Interviewer: A loop arginine stands out at this site, beside a largely hydrophobic helical face. The target is a Bacillaceae protein of the polyketide cyclase/dehydrase and lipid transport family, possibly a single domain: MANLVEEINVSQPVDKVFAFLANPENRVVMYVNVVEVVKLTAGDTTVGSKFREIRQLTNRKVGSVLEITELEQEKRVGMLSDSNGIKVLYRYFCKETAQGTNIRFEGTVITDSLRTKLMRPVLVKMLKNEDADHLLNVKKELEK

The starting nanobody, numbered sequentially rather than by an antibody scheme, is: EVQLVESGGGLVQAGGSLRLSCVASGIDFDNLDLAWYRQPPGNERDWVATILYGRPYVADSVKGRFTVSRDNAKNTLYLQMNSLEPEDTATYYCWDFWNDIWGQGTLVTVSS

This is the structural model for those sequences.
């Protein structure tokens, strides 16, 4: 069950909205604190493609590896973030609407060890703090 | 090796305040991310507050009453506890996220 669920409507066609979400390099405009995303794998983006993301947090830069875990054109994209064992699954779902596209975002903290289970309440709060309202930035960028 | 020593616990009346300290010894305090947990009598350990990547996080149950802070010059994590309630009675532990090291705990008793 997802720890953070957000939805937004964007006045743009589903193919444009999906292409934006399915390119992790666009995370630099989706998140204020993402300063760099670099593709690590060669070729076109597919399931298994990996990207390095750098975020500027309050006291230091923190890197993570994003791996594409699902990719269904114009419908959904999922990616798993791993930063020193802290794992978050990001999933975006697109639906065409009469006025554009509905985006649903689901963020889930993955706890796969006793240590990360102890950290879970902190990690869920961090997810909500860092990833809340990023769909507003997506809407602003796409509706320019 | 990181060692964590908590202090500042004691007996306090409801509505009172205490400040807990967790002094860390070891390498590179600047990159330690430390947390406060508490274990009420007969219950499991619950997360209270942490500074993670330089940003404070506080459990909803104590939000507005407890504040977490750190002093890098003193290698110390603090927990300021205000408006204490009997339900805050617990042994408070400091935990190092990355190395899985616990302190010995400090007992806080809040009387009604």

Designer: That arginine, the target's Arg60, pairs with binder Asp33, while CDR2 and CDR3 cover the helical face. All structures and outcomes here are computed, not measured.

Interviewer: Does a variant with p.Asp30Tyr, p.Asn31Gln and p.Leu52Phe outperform the start?

Designer: It is predicted to, and becomes the working design. In CDR2, Leu52 touches target Val122 and Met126; the larger Phe52 also reaches Ile86, Met119 and Leu123, plausibly filling that hydrophobic patch better. The CDR1 swaps make little contact, though none of the three is tested alone.

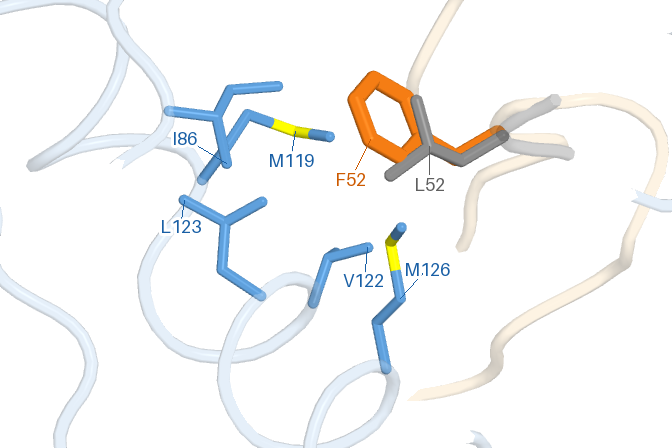
The p.Leu52Phe swap by target Ile86, Met119, Val122, Leu123 and Met126, with the old side chain gray, the new orange and target residues blue. Throughout, dashed lines are the polar contacts of just the one model drawn; the text goes by what most predictions agree on, which may be fewer bonds.

Interviewer: Do p.Phe52Val and p.Tyr53Phe weaken the interaction?

Designer: Yes, predicted binding drops sharply. Val52 keeps only target Met126, and Phe53 shifts from target Arg60 and Val62 toward Glu130. Valine may be too short for the patch.

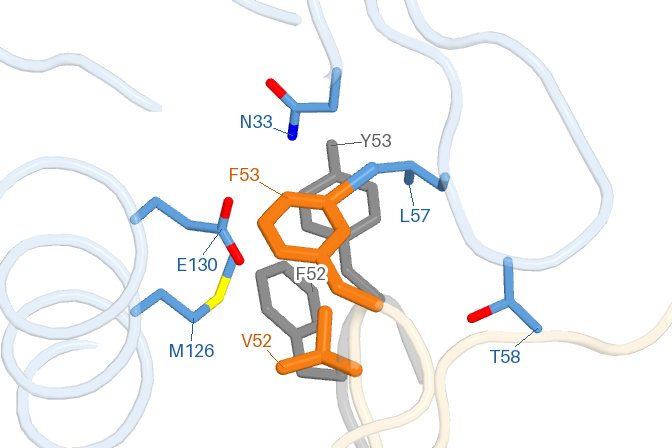
The p.Tyr53Phe and p.Phe52Val swaps near target Leu57, Met126 and Glu130, with the old binder laid onto the new pose.

Interviewer: Does p.Tyr53Phe alone retain, exceed or fall short of the working design's binding?

Designer: It retains it in the prediction, and isn't adopted. The ring still meets target Leu57, Arg60, Val62 and Met126, and adds Ile86. That points to Val52 as the previous variant's problem.

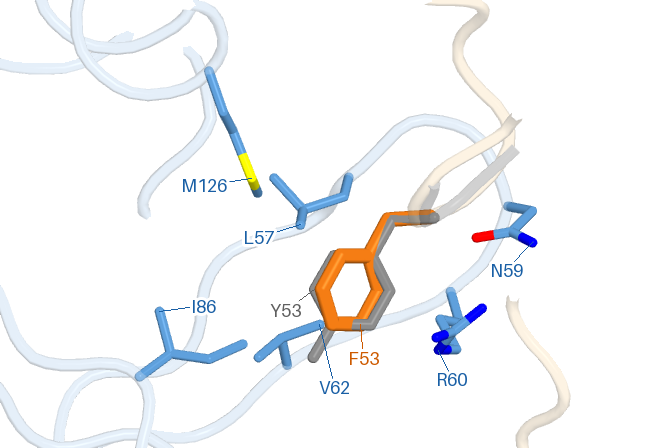
The p.Tyr53Phe swap among target Leu57, Arg60, Val62, Ile86 and Met126.

Interviewer: Does p.Tyr57Gly strengthen the hold?

Designer: No, the modelled hold is far weaker. This CDR2 tyrosine lies across target Val122, Lys125 and Met126. Glycine removes that cover, and no reliable binding arrangement emerges.

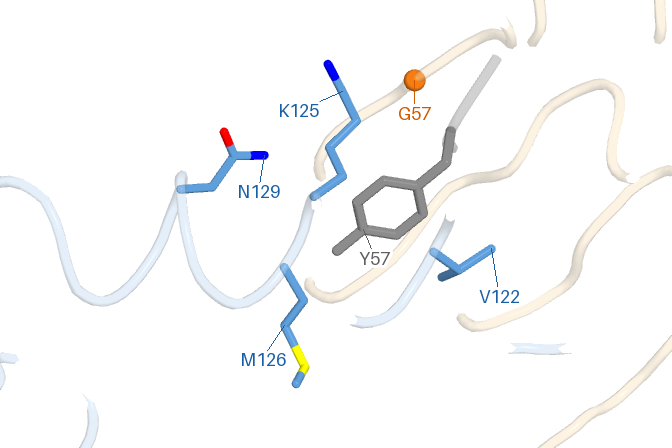
The p.Tyr57Gly swap beside target Val122, Lys125 and Met126.

Interviewer: Do p.Arg55Tyr and p.Trp95Gly beat the working design?

Designer: No, they are predicted to do much worse, leaving the binder's placement uncertain. Binder Arg55 pairs with target Glu130, and CDR3's Trp95 rests on target Arg115, Leu118 and Met119. Losing either the charge or the ring could be responsible.

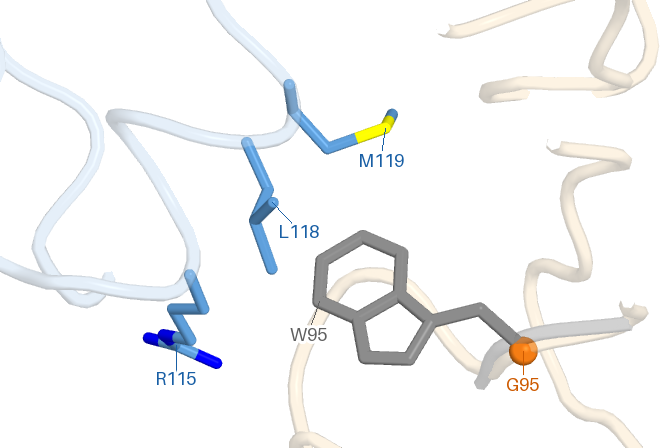
The p.Trp95Gly swap by target Arg115, Leu118 and Met119, with the variant laid onto the earlier pose.

Interviewer: Do p.Phe52Tyr and p.Gly54Gln loosen the interaction?

Designer: Yes, greatly, by prediction. Tyr52 keeps only target Met126, perhaps because its hydroxyl suits the hydrophobic patch poorly. Gln54, like the glycine, only grazes the target loop, but may share the blame.

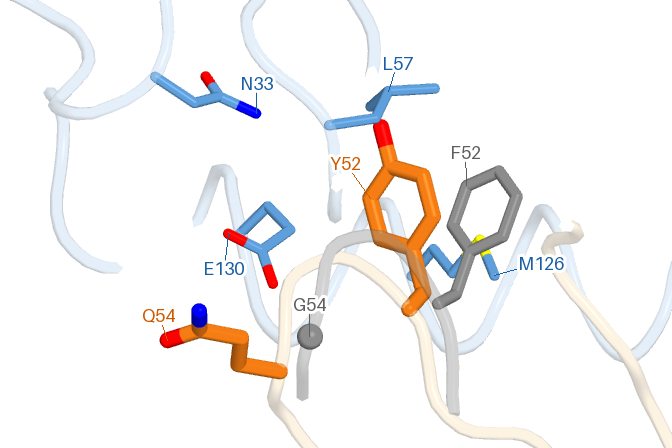
The p.Phe52Tyr and p.Gly54Gln swaps near target Leu57, Met126 and Glu130, with the old binder laid onto the new pose.

Interviewer: With p.Leu32Ala and p.Gly54Asp, is binding retained, exceeded or reduced?

Designer: Computed binding exceeds the working design's, so both carry forward. Where glycine skims the loop, Asp54 nestles against target Leu57, Thr58 and Asn59, hydrogen-bonding to the backbone of the last two. Ala32 brushes target Arg60, whose backbone now bonds to binder Gln31. Either swap may help seat the loop.

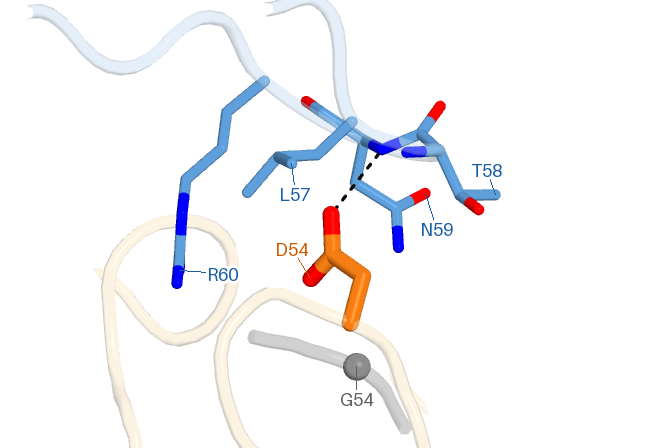
The p.Gly54Asp swap at target Leu57, Thr58, Asn59 and Arg60.

Interviewer: Do the reversions p.Tyr30Asp, p.Gln31Asn and p.Phe52Leu tighten the grip?

Designer: No, the predicted grip weakens. Leu52 misses target Ile86 and Leu123, Asp30 gives up the tyrosine's packing on target Asn59, and Asn31 keeps the backbone bond. Reduced packing is a plausible cause.

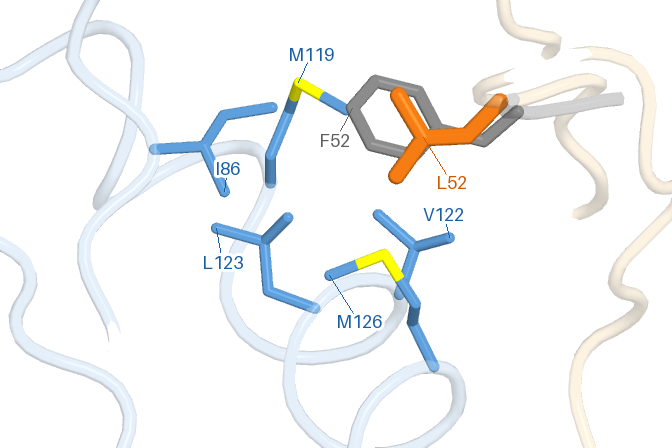
The p.Phe52Leu swap facing target Ile86, Met119, Val122, Leu123 and Met126.

Interviewer: Does a variant with p.Tyr30Asp, p.Gln31Arg and p.Asp54Gly come out ahead?

Designer: No, predicted performance is on par, so the working design stays. Gly54 loses the loop hydrogen bonds, while Arg31 still bonds to target Arg60's backbone. Binder Arg55 regains its salt bridge to target Glu130, which may compensate.

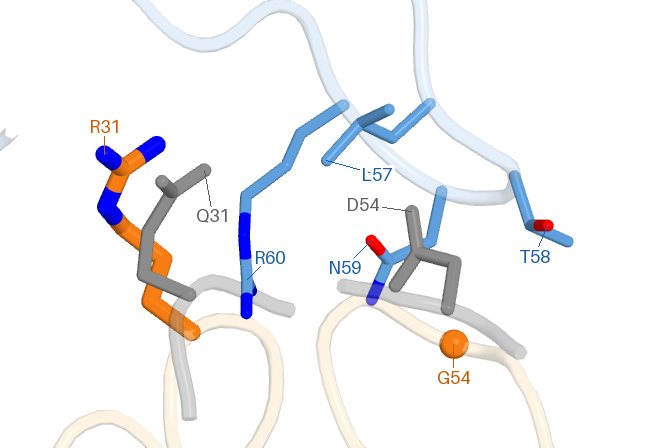
The p.Asp54Gly and p.Gln31Arg swaps along target Leu57, Thr58, Asn59 and Arg60.

Interviewer: Does p.Asp54Ser weaken the interaction?

Designer: Yes, in the model it does. Serine hydrogen-bonds to target Asn59 but lacks aspartate's packing and backbone bonds. Aspartate seems to fit better here, although the previous variant manages without it.

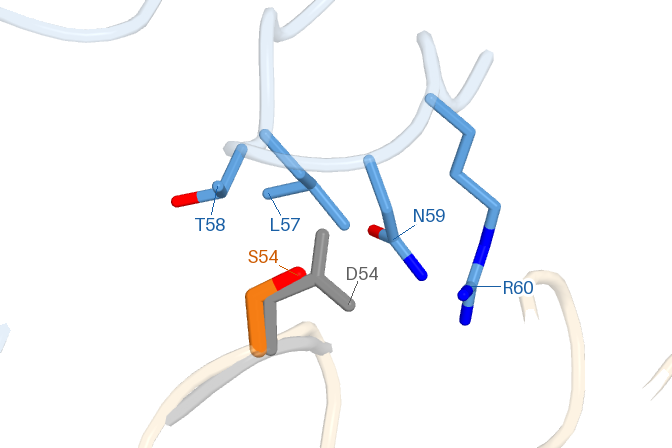
The p.Asp54Ser swap next to target Leu57, Thr58 and Asn59.

Interviewer: Does p.Tyr53Lys match, exceed or trail the working design?

Designer: It is expected to trail it. Tyr53 now touches target Leu57, Val62 and Ile86 and hydrogen-bonds to Ser83; lysine keeps just Leu57. A flexible, charged chain probably replaces a ring poorly among these nonpolar residues.

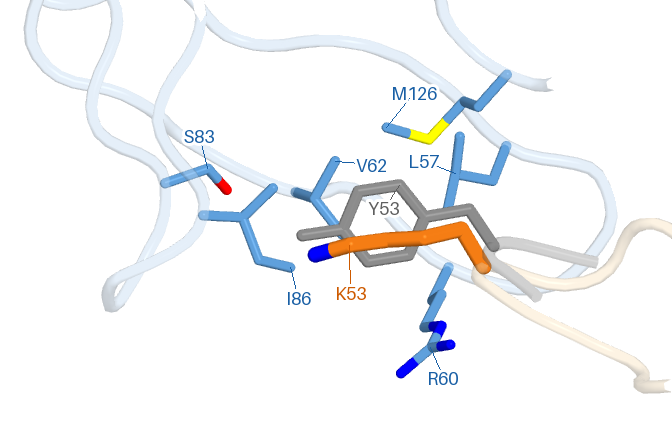
The p.Tyr53Lys swap near target Leu57, Val62, Ser83 and Ile86.

Interviewer: Does p.Tyr53Phe strengthen binding on this background?

Designer: Yes, predicted binding strengthens, making this the working design. The bond to target Ser83 goes, but the ring adds Met126, and binder Tyr37 and Trp102 pick up target Leu118. This swap is neutral before Ala32 and Asp54 arrive, so its value appears to depend on its neighbors.

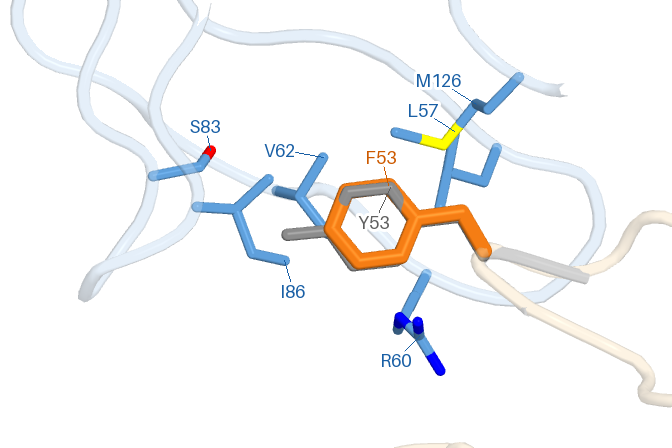
The p.Tyr53Phe swap amid target Leu57, Val62, Ser83, Ile86 and Met126.

Interviewer: Do p.Phe52Trp, p.Asp54Asn and p.Tyr57Arg outperform that design?

Designer: No, they underperform badly in the prediction, with no dependable placement. The swaps alter the ring in the hydrophobic patch, the loop's hydrogen-bond partner and the cover over target Lys125. Tryptophan might crowd the patch, or arginine repel that lysine.

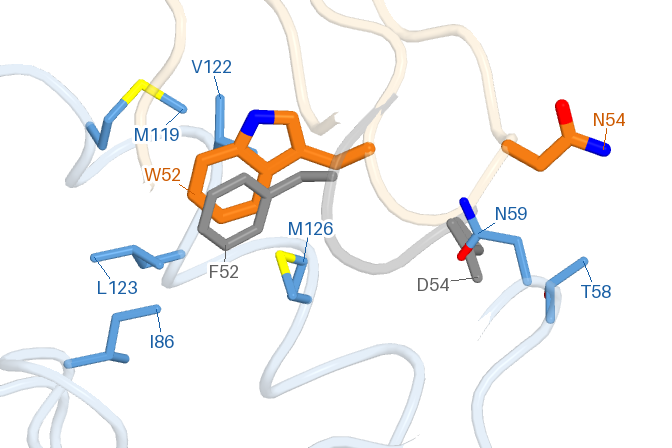
The p.Phe52Trp and p.Asp54Asn swaps near target Thr58, Asn59, Ile86, Met119 and Met126.

Interviewer: Do p.Phe97Asp and p.Trp98Leu, in CDR3, weaken the interaction?

Designer: Yes, the computed loss is large. Asp97 forms a salt bridge with target Arg115 but drops the phenylalanine's contacts with Ile86 and Thr116. Leu98 loses the tryptophan's hold on target Asn84, Ile86 and Arg115. The charge pair apparently cannot replace the aromatic packing.

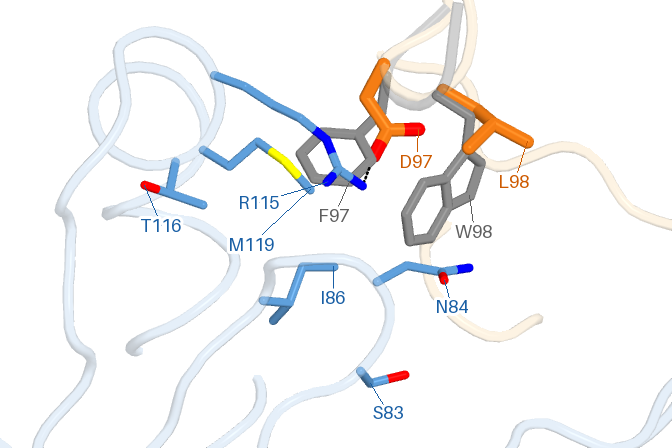
The p.Phe97Asp and p.Trp98Leu swaps by target Asn84, Ile86, Arg115, Thr116 and Met119.

Interviewer: Do p.Thr50Asp, p.Tyr57Arg and p.Phe97Tyr retain, exceed or fall short of current binding?

Designer: They fall far short in the model, which cannot settle on an arrangement. Binder Thr50 and Tyr57 both touch target Val122, so charges there may be unwelcome. The hydroxyl added to Phe97, near target Ile86 and Met119, can't be judged separately.

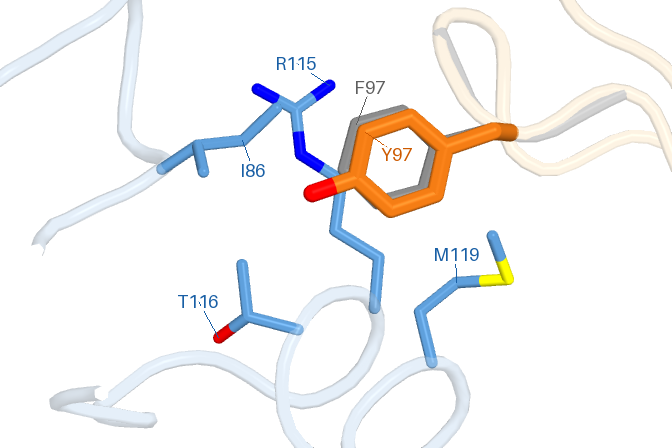
The p.Phe97Tyr swap near target Ile86, Arg115, Thr116 and Met119, with the variant laid onto the earlier pose.

Interviewer: Do p.Phe53Leu, p.Trp95Ile and p.Trp98Gln strengthen the hold?

Designer: No, it is predicted to be much weaker. Leu53 keeps only target Leu57, Ile95 only target Leu118, and Gln98 trades packing for a hydrogen bond to target Arg115. Binder Asp33's salt bridge also disappears. The smaller side chains probably leave too much uncovered.

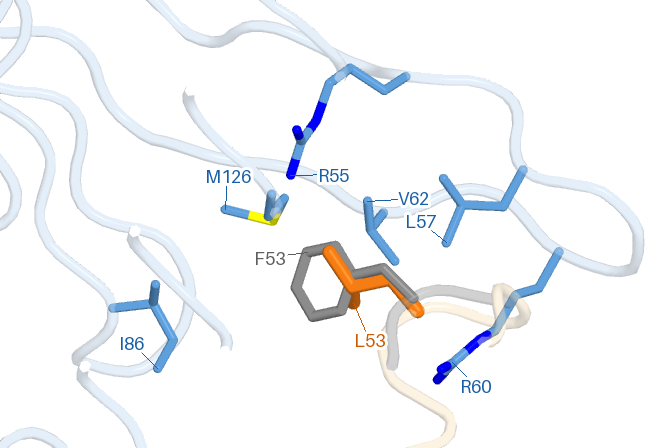
The p.Phe53Leu swap facing target Leu57, Val62, Ile86 and Met126.

Interviewer: Do p.Phe53Tyr, p.Asp54Gly and p.Val58Ile improve on the working design?

Designer: No, the variant is predicted to underperform. Tyr53 exchanges target Ile86 for Arg60, Gly54 surrenders the loop bonds, and Ile58, like valine, hardly reaches target Lys125. The two reversions seem the likelier cause.

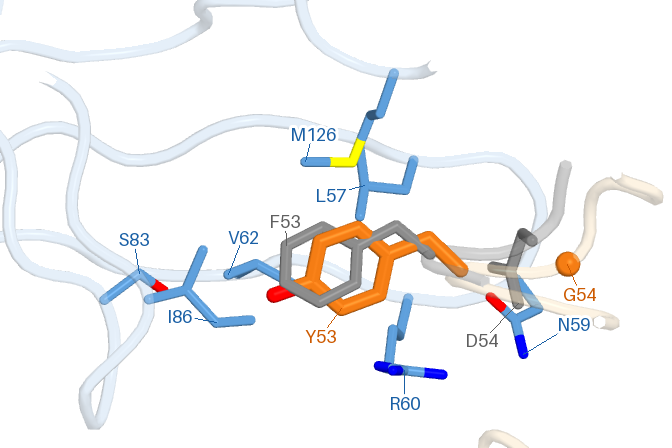
The p.Phe53Tyr and p.Asp54Gly swaps around target Leu57, Asn59, Arg60, Val62 and Ile86.

Interviewer: Do p.Phe52Leu, p.Phe53Tyr and p.Tyr57Val weaken the interaction?

Designer: Yes, severely, according to the prediction. Leu52 and Tyr53 both lose target Ile86, Leu52 and Val57 both lose target Val122, and Val57 keeps only target Lys125. CDR2's hydrophobic contact thins throughout.

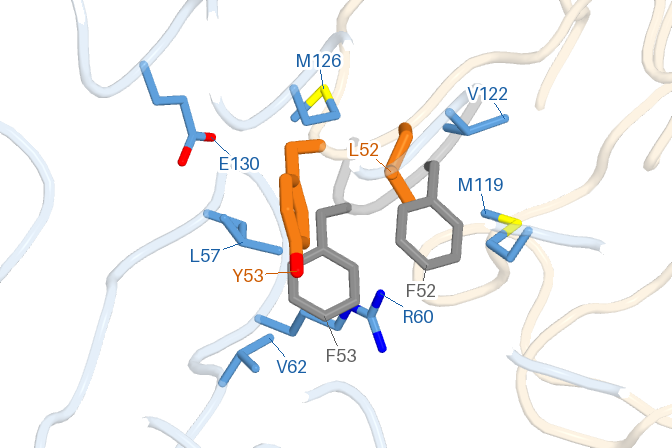
The p.Phe53Tyr and p.Phe52Leu swaps near target Leu57, Val62, Met119, Val122 and Met126.

Interviewer: Which design is best overall?

Designer: The one carrying p.Asp30Tyr, p.Asn31Gln, p.Leu32Ala, p.Leu52Phe, p.Tyr53Phe and p.Gly54Asp. It is predicted to bind far better than the start, with a confidently modelled interface: EVQLVESGGGLVQAGGSLRLSCVASGIDFYQADLAWYRQPPGNERDWVATIFFDRPYVADSVKGRFTVSRDNAKNTLYLQMNSLEPEDTATYYCWDFWNDIWGQGTLVTVSS

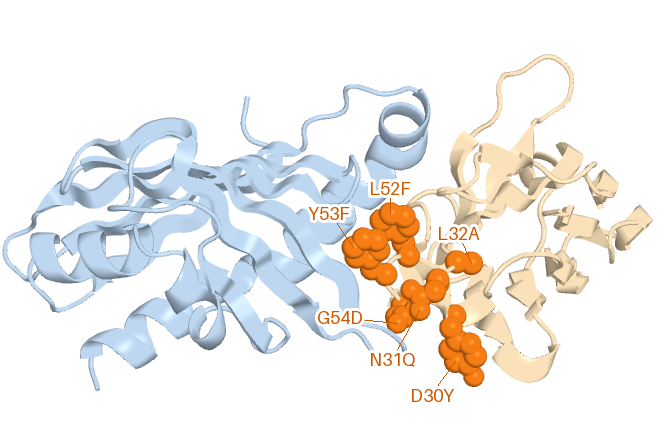
The final complex, with the target pale blue, the binder pale orange and side chains that differ from the start as orange spheres.

Interviewer: So what does this target want from a binder?

Designer: The predictions favor aromatic rings on its hydrophobic surface: Phe52 in the target's Ile86, Met119, Val122, Leu123 and Met126 patch, Phe53 toward target Leu57 and Val62, and Tyr57 over target Lys125. They also favor keeping binder Trp95, Phe97 and Trp98 around target Arg115, though these only change alongside other swaps.

At the polar rim, the favored design has Asp54 and CDR1 bonding to the target loop's backbone, with salt bridges from binder Asp33, Arg55 and Asp60 to target Arg60, Glu130 and Lys125, respectively. The predictions argue against shrinking the rings, putting charges in their place, or choosing tyrosine or tryptophan over phenylalanine at binder position 52, although most of that evidence comes from combined swaps.